Side-chain changes in a nanobody designed against an Acidithiobacillus DUF5397 family protein

Target, the DUF5397 family protein (possibly a single domain of it): MPPLLENVLYNHEIRRVPMQPHIAGFPHPELIGTFRQFGPFGIPYQILKEGHDTVKGWTVEIEVPQTGERLEYPLKDALDDPEAR

Starting nanobody: QVQLQESGGGLVQAGESLRLSCAASGGTSSIAIMGWFRQAPGKEREFVASIRWSDGNTYAMDFVKGRFTISRDNSKNTLYLQMNSLKPEDTAVYYCAALNSPSGYNPKLQFPYWGQGTQVTVSS

The predicted pose of the binder on its target:
Amino acid sequence: MPPLLENVLYNHEIRRVPMQPHIAGFPHPELIGTFRQFGPFGIPYQILKEGHDTVKGWTVEIEVPQTGERLEYPLKDALDDPEAR
Amino acid sequence: QVQLQESGGGLVQAGESLRLSCAASGGTSSIAIMGWFRQAPGKEREFVASIRWSDGNTYAMDFVKGRFTISRDNSKNTLYLQMNSLKPEDTAVYYCAALNSPSGYNPKLQFPYWGQGTQVTVSS
């Protein structure tokens, strides 16, 4: 019965957030140190390091060079943002 | 409502210089950051440099450091881009942009106000 099997898999994956044996943490370490822009018309920011794995997904710590401001930023937004050089 | 007008574009040979200007009018007391973007044919618009209006603190991308200088004349509400040692890959439409003060603070820091652009063409 697909619903029962899928329900067990979803509950274990969602509620317990199982440790994946081949992934120790942050899923995109290659982004660390790189620059992106806040959307197509934004100023640049630098990805400084991994943030936290939250219920809304991973975050990164970024710095805005123009202001020196550091903030926690959604990884999904960083992946959608354009690269800056 | 901020209005921006660029000027100073043109056709130059590689190694030459150009100075772009952007005059700002309307609602200019609310400007927090001004900057330059450029867009080459078939490419996305890319950030070049910006300046914080309150203190003149500047930031420029590495691909233009040492060649381009962003500056301002606060008394004229005018932004400048001095472009030296121009290369053919600098050919693009250059846009002036402005970001108003924190009543419109955007965590994504996107620029809402834009000029019409000025063409810079660098021949080899």

The site combines target strands with loops around F38–I43, P65–T67 and the C-terminus. In the starting design, binder framework residues F37, R45 and W114 pack against target F41, while CDR3 residues L109, Q110 and F111 lie along the same loop. CDR2 meets target P44, P65 and Q66, and binder E46 forms a salt bridge with target R85. Numbering is sequential along each chain and follows no antibody scheme.

All structures and outcomes here are computed predictions, not measurements, and real binding may differ. Each step changes the binder and is compared with the parent, the best design up to that point.

Step 1 is L109→S in CDR3, where the leucine packs on target F38 and I43 and shares a backbone hydrogen bond with I43. The variant ranks higher and becomes the parent. Serine only grazes target G42, and binder Q110 loses its packing on that glycine. These thinner contacts do not explain the gain.

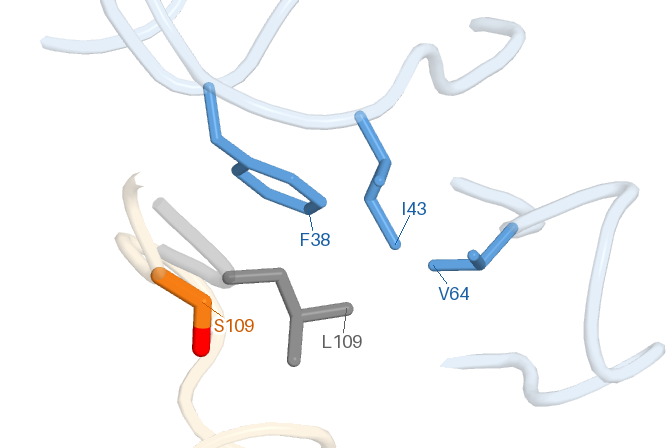
L109→S near target F38, I43 and V64, with the old side chain in gray, the new one in orange and target residues in blue. In every panel, a dashed line is a polar contact in that particular model; some don't hold up in repeat predictions, and the text doesn't count them.

Step 2 combines A32→L, Y105→R, P107→L and Q110→D. A32 has no steady contact, Y105 brushes target E69 and P107 brushes target F38, while Q110 hydrogen-bonds to the backbone of target F38 and F41 and packs on G39 and F41. By the model, the variant is far less likely to bind, and it is dropped. No reliable pose emerges. Aspartate's short, charged side chain may be a poor match for this nonpolar loop, but any of the changes could contribute.

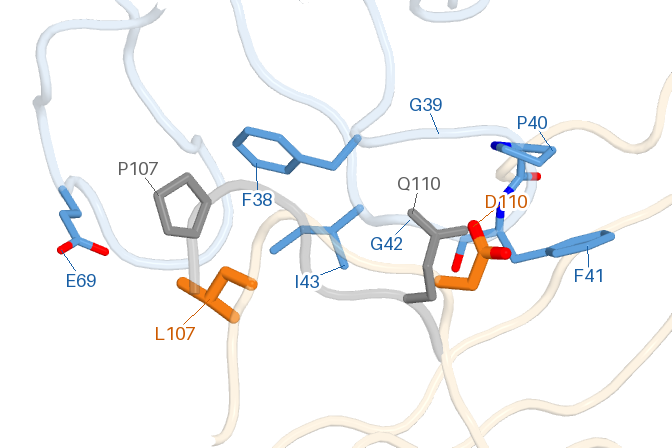
Q110→D and P107→L, laid onto the parent's pose, with target F38–I43 and E69.

Step 3 makes Y59→F in CDR2, at a tyrosine resting on target P44, P65 and Q66. This design ranks higher, so F59 is carried forward. The ring now packs on target F35, P44 and P65, and binder I51 gains a backbone hydrogen bond to target Q66. A largely nonpolar patch probably suits a ring without a hydroxyl, which is costly to bury unpaired.

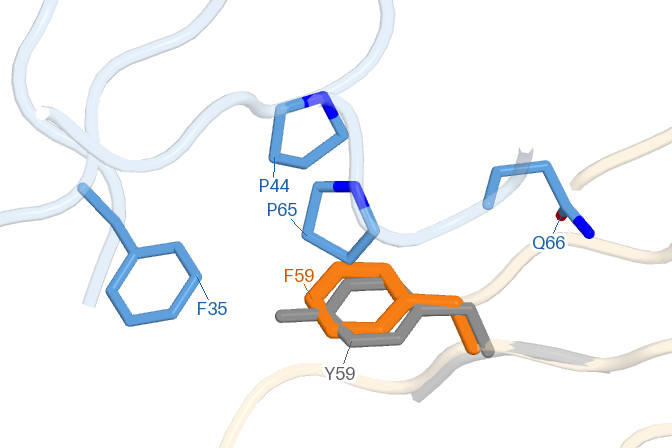
Y59→F among target F35, P44, P65 and Q66.

Step 4 shortens a CDR1 residue with I33→V. The isoleucine makes only glancing contact with target Q66. The variant ranks lower, and I33 stays. Valine lightly touches target I43 and Q66, so the contacts offer no clear reason, although a smaller side chain may fill the space less well.

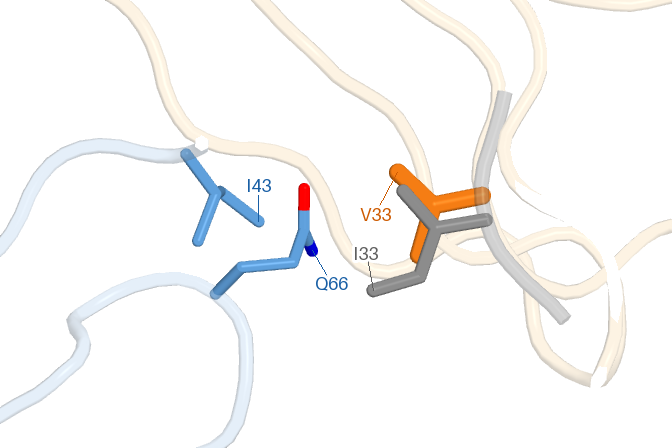
I33→V beside target I43 and Q66.

Step 5 alters CDR2 with S50→R, R52→Y, N57→D and F59→L. S50 and N57 hydrogen-bond to target Q66, R52 skims Q66 and T67, and F59 lies on target F35, P44 and P65. The result ranks far lower and is set aside. The model cannot place it with confidence. Disturbing the hydrogen bonds around Q66 while removing the neighbouring ring is a plausible cause, though the effects cannot be separated.

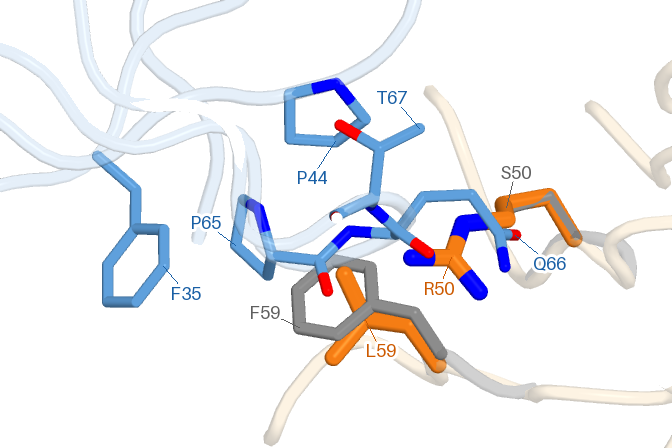
F59→L and S50→R, laid onto the parent's pose, with target F35, P44, P65, Q66 and T67.

Step 6 introduces A32→S and N106→V together with two reversions, F59→Y and S109→L. A32 and N106 have no steady contacts, F59 packs on target F35, P44 and P65, and S109 grazes target G42. The variant is much less likely to bind, by the model, and the parent stands. Y59 and L109 recover their starting contacts, V106 reaches target E69, and S32 stays clear of the target. Binder K108 loses its packing on target F38 and Y73, while Q110 gives up a hydrogen bond to F41 and packs on F38. Undoing both earlier gains probably accounts for some of the fall.

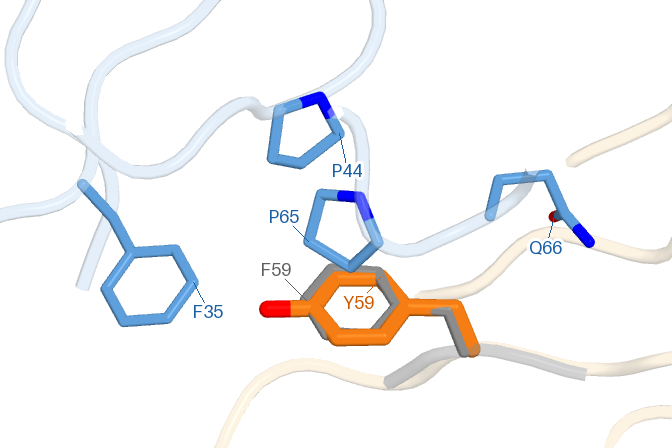
F59→Y with target F35, P44, P65 and Q66.

Step 7 brings together I51→L, S103→D, S109→Y and Q110→I. I51 bonds through its backbone to target Q66, S103 has no steady contact, and S109 grazes target G42. Q110 packs on target G39 and F41 and hydrogen-bonds to the F41 backbone. The model rates this variant more likely to bind, and all four changes pass into the new parent.

Y109 packs on target F38, I43, V64, T67 and E69, hydrogen-bonds to T67 and E69, and restores the backbone bond with I43. I110 lies against target F38 and F41, L51 keeps the bond to Q66, and D103 makes no steady contact. Binder I33 now packs on target I43, and binder K108 trades its packing on F38 and Y73 for a salt bridge with E69. Tyrosine seems suited to a surface with a nonpolar floor and a polar rim, but this step alone cannot assign the credit.

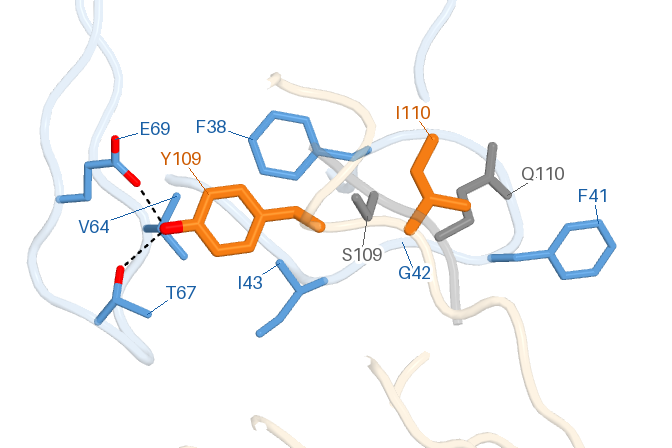
S109→Y and Q110→I with target F38, F41, G42, I43, V64, T67 and E69.

Step 8 applies S50→D, F59→I, Y109→H and I110→L. In this parent, S50 bonds to target Q66, F59 packs on P44, P65 and Q66, Y109 spans the surface from F38 to E69, and I110 rests on F38 and F41. The combination ranks far lower and is discarded. Its pose is too uncertain to read. Every change falls on a contacting residue, so several losses may add up.

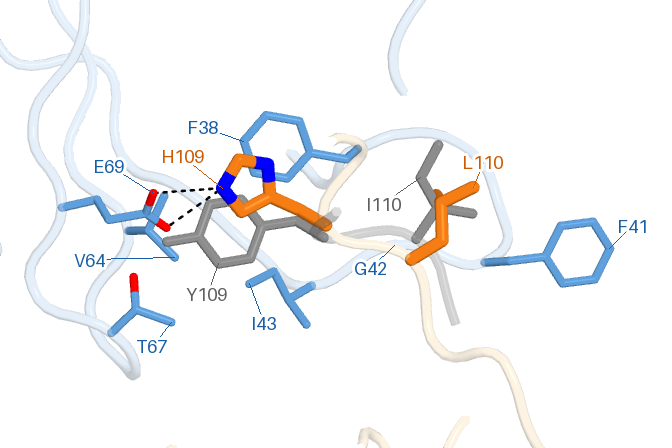
Y109→H and I110→L with target F38, F41, G42, I43, V64, T67 and E69.

Step 9 is T58→S, at a CDR2 threonine that only just reaches target Q66. The ranking is about the same, and the parent is retained. Serine makes the same light contact, although binder I33 no longer packs on target I43. The threonine methyl group appears to add little.

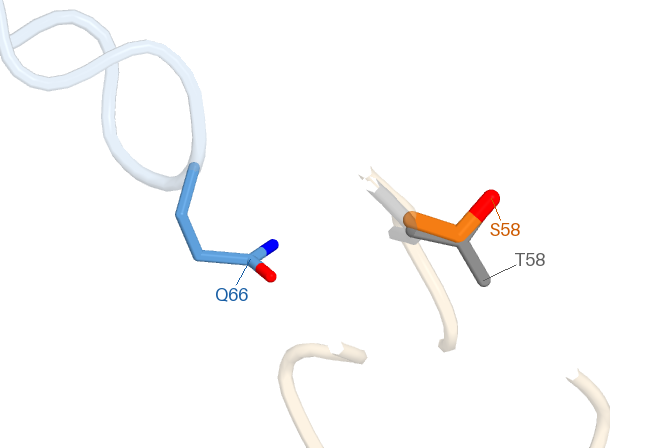
T58→S next to target Q66.

Step 10 makes Y109→L alone, replacing the ring that covers target F38, I43 and V64 and hydrogen-bonds to T67 and E69. Binding is less likely, by the model, so tyrosine remains. Leucine keeps only the packing and backbone bond with I43. Binder K108 loses its salt bridge with target E69 and packs on F38 instead. This comparison isolates position 109 and suggests that reaching the polar rim is part of tyrosine's value.

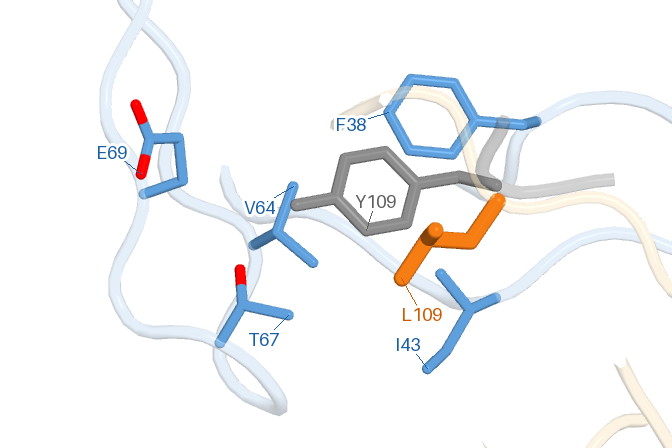
Y109→L with target F38, I43, V64, T67 and E69.

Step 11, S50→N, changes the serine that hydrogen-bonds to target Q66. The variant ranks far lower and is not kept. Asparagine packs on Q66 without that bond, and binder L51 and N57 each lose a hydrogen bond to Q66. Binder I33 also leaves target I43. New contacts appear, from binder F47 to target Q37, R52 to the Q66 backbone and F59 to F35, but evidently do not compensate. The larger side chain probably displaces Q66 from a closely fitted network.

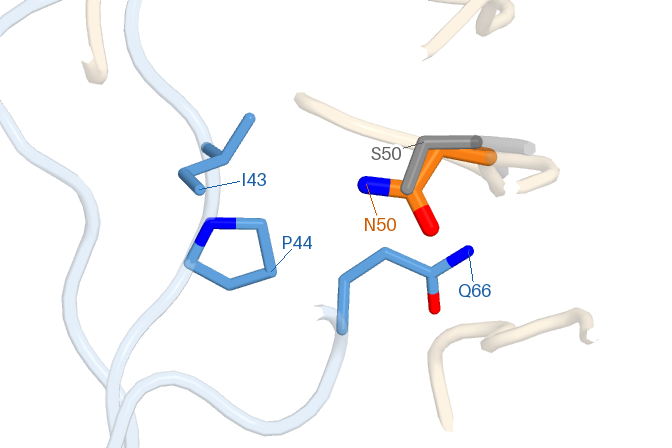
S50→N with target I43, P44 and Q66.

Step 12 makes Y109→R, exchanging the tyrosine that links target F38 and I43 to T67 and E69. The two designs rank about level, and Y109 stays. Arginine packs on F38, keeps the backbone bond with I43 and takes over the E69 salt bridge from binder K108. Binder I110 loses its contact with F38, while binder F47 and F59 gain contacts with target Q37 and F35, respectively. Like tyrosine, arginine is long and has a polar tip that reaches E69, which may be why it holds its ground where leucine does not.

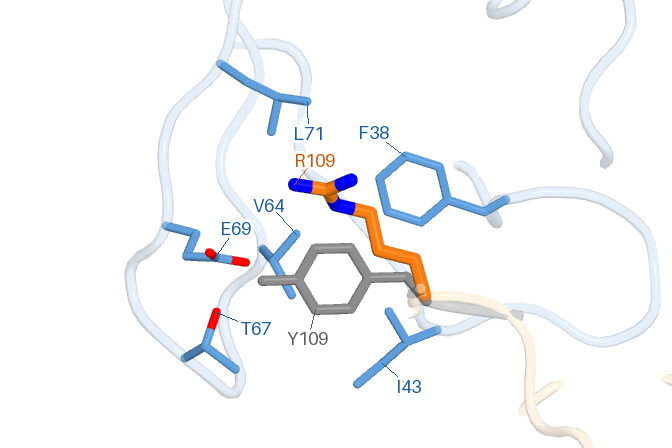
Y109→R with target F38, I43, V64, T67, E69 and L71.

Step 13 groups S50→H, R52→K, Y109→N and I110→P. S50 bonds to target Q66, R52 skims Q66 and T67, Y109 stretches from F38 to E69, and I110 packs on F38 and F41. By the model, binding is far less likely, and none of the changes is adopted. No dependable pose is found. Histidine may crowd Q66, asparagine may fall short of E69, and proline may distort CDR3, but none is isolated here.

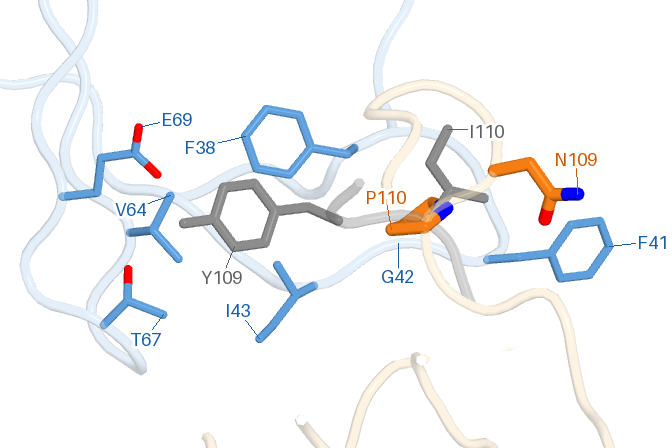
Y109→N and I110→P, laid onto the parent's pose, with target F38, F41, G42, I43, V64, T67 and E69.

Step 14 is R52→Q, at an arginine in light contact with target Q66 and T67. The ranking hardly moves, and the parent is unchanged. Glutamine packs on Q66, while binder N57 loses its hydrogen bond to the Q66 backbone. The gain and loss may offset each other, and the positive charge seems dispensable.

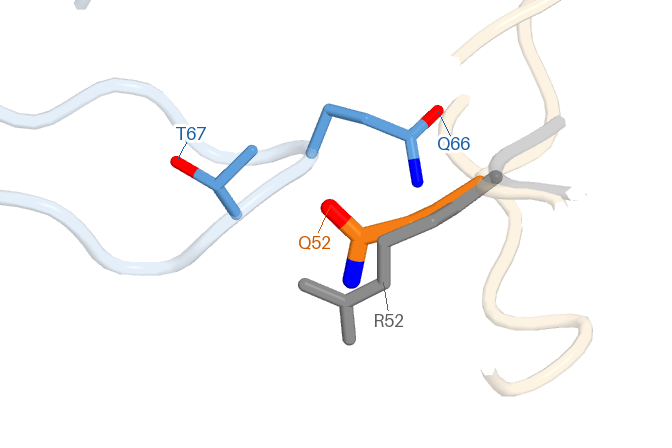
R52→Q beside target Q66 and T67.

Step 15 makes L51→R, where the leucine meets target Q66 through a backbone hydrogen bond. The variant is about as likely to bind as the parent, by the model, and L51 is kept. Arginine preserves the bond, and binder F47 and F59 pick up contacts with target Q37 and F35, respectively. A contact made by the backbone probably explains why such different side chains are tolerated.

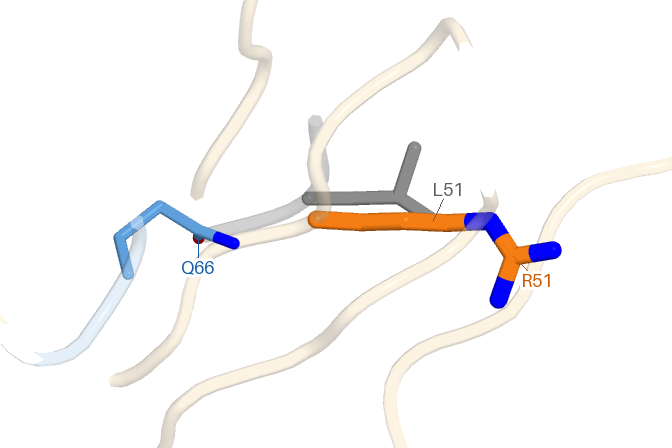
L51→R near target Q66.

Step 16 combines I33→F, S50→G, R52→H and K108→Q. I33 packs on target I43 and Q66, S50 bonds to Q66, R52 skims Q66 and T67, and K108 pairs with target E69. This design ranks far below the parent, which is retained. The model gives no trustworthy placement. Glycine removes the hydroxyl at 50, glutamine cannot form the salt bridge, and phenylalanine adds bulk, so several causes are possible.

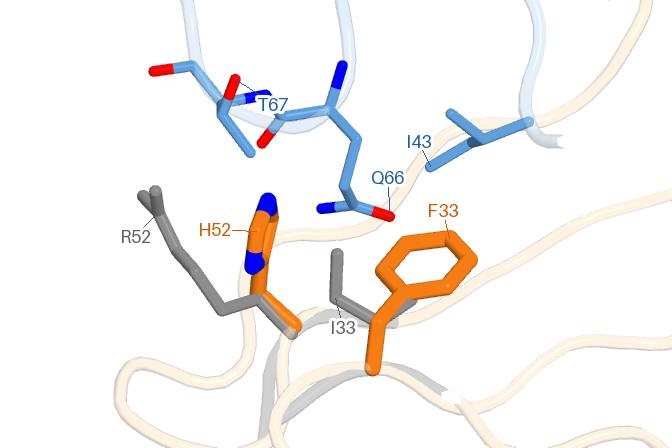
I33→F and R52→H, laid onto the parent's pose, with target I43, Q66 and T67.

Step 17 is F111→N in CDR3. The phenylalanine packs on target G42 and I43 and shares a backbone hydrogen bond with target F41. The variant ranks far lower, and F111 stays. No convincing pose remains. Asparagine could in principle make the same backbone bond, so the ring is probably needed to cover the nonpolar loop or to hold CDR3 in shape.

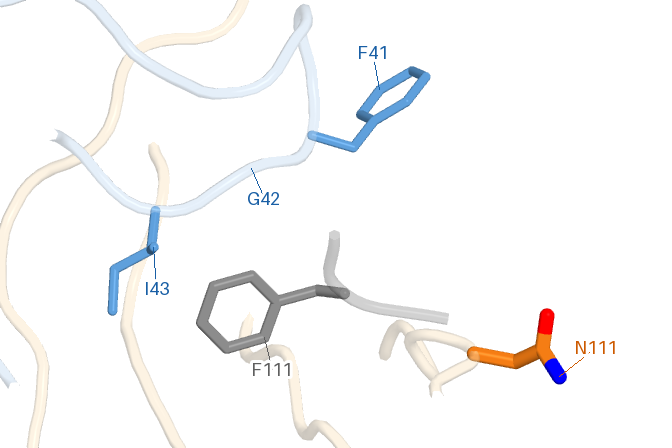
F111→N, laid onto the parent's pose, with target F41, G42 and I43.

The best design overall is the one from step 7. It ranks far higher than the start, has a confidently predicted interface, and differs from the start by I51→L, Y59→F, S103→D, L109→Y and Q110→I.

Final nanobody: QVQLQESGGGLVQAGESLRLSCAASGGTSSIAIMGWFRQAPGKEREFVASLRWSDGNTFAMDFVKGRFTISRDNSKNTLYLQMNSLKPEDTAVYYCAALNSPDGYNPKYIFPYWGQGTQVTVSS

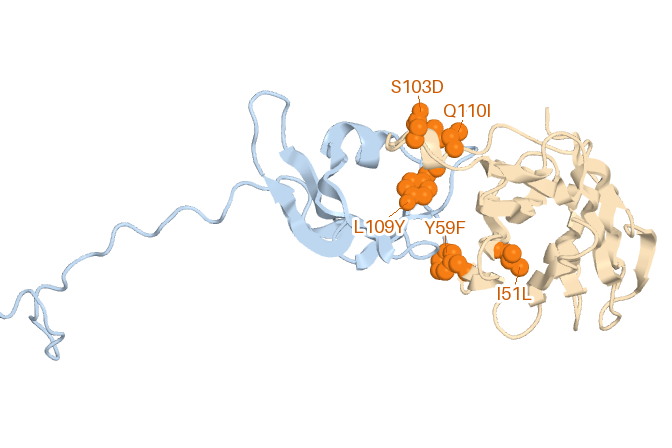
The whole final complex, with the target in pale blue, the binder in pale orange and side chains that differ from the start as orange spheres.

On this target, the predictions favor nonpolar cover for the F38–I43 loop, secured by backbone hydrogen bonds from binder positions 109 and 111. Phenylalanine is favored at 111, and I110 fits alongside it, although its benefit is never isolated. Position 109 does best with a long side chain whose polar end reaches target E69, either tyrosine or arginine. Binder F37, R45 and W114 around target F41, and E46, M61 and F63 at target R85, also form part of the interface but are untested.

Around target Q66 and the nearby prolines, the predictions favor a small hydrogen-bonding serine at binder 50, phenylalanine over tyrosine at 59, and isoleucine over valine at 33. Positions 51, 52 and 58 tolerate the single changes tried. The choices to avoid are a larger residue such as asparagine at 50, leucine at 109, a small polar residue at 111, and simultaneous replacement of several residues that already fit the target.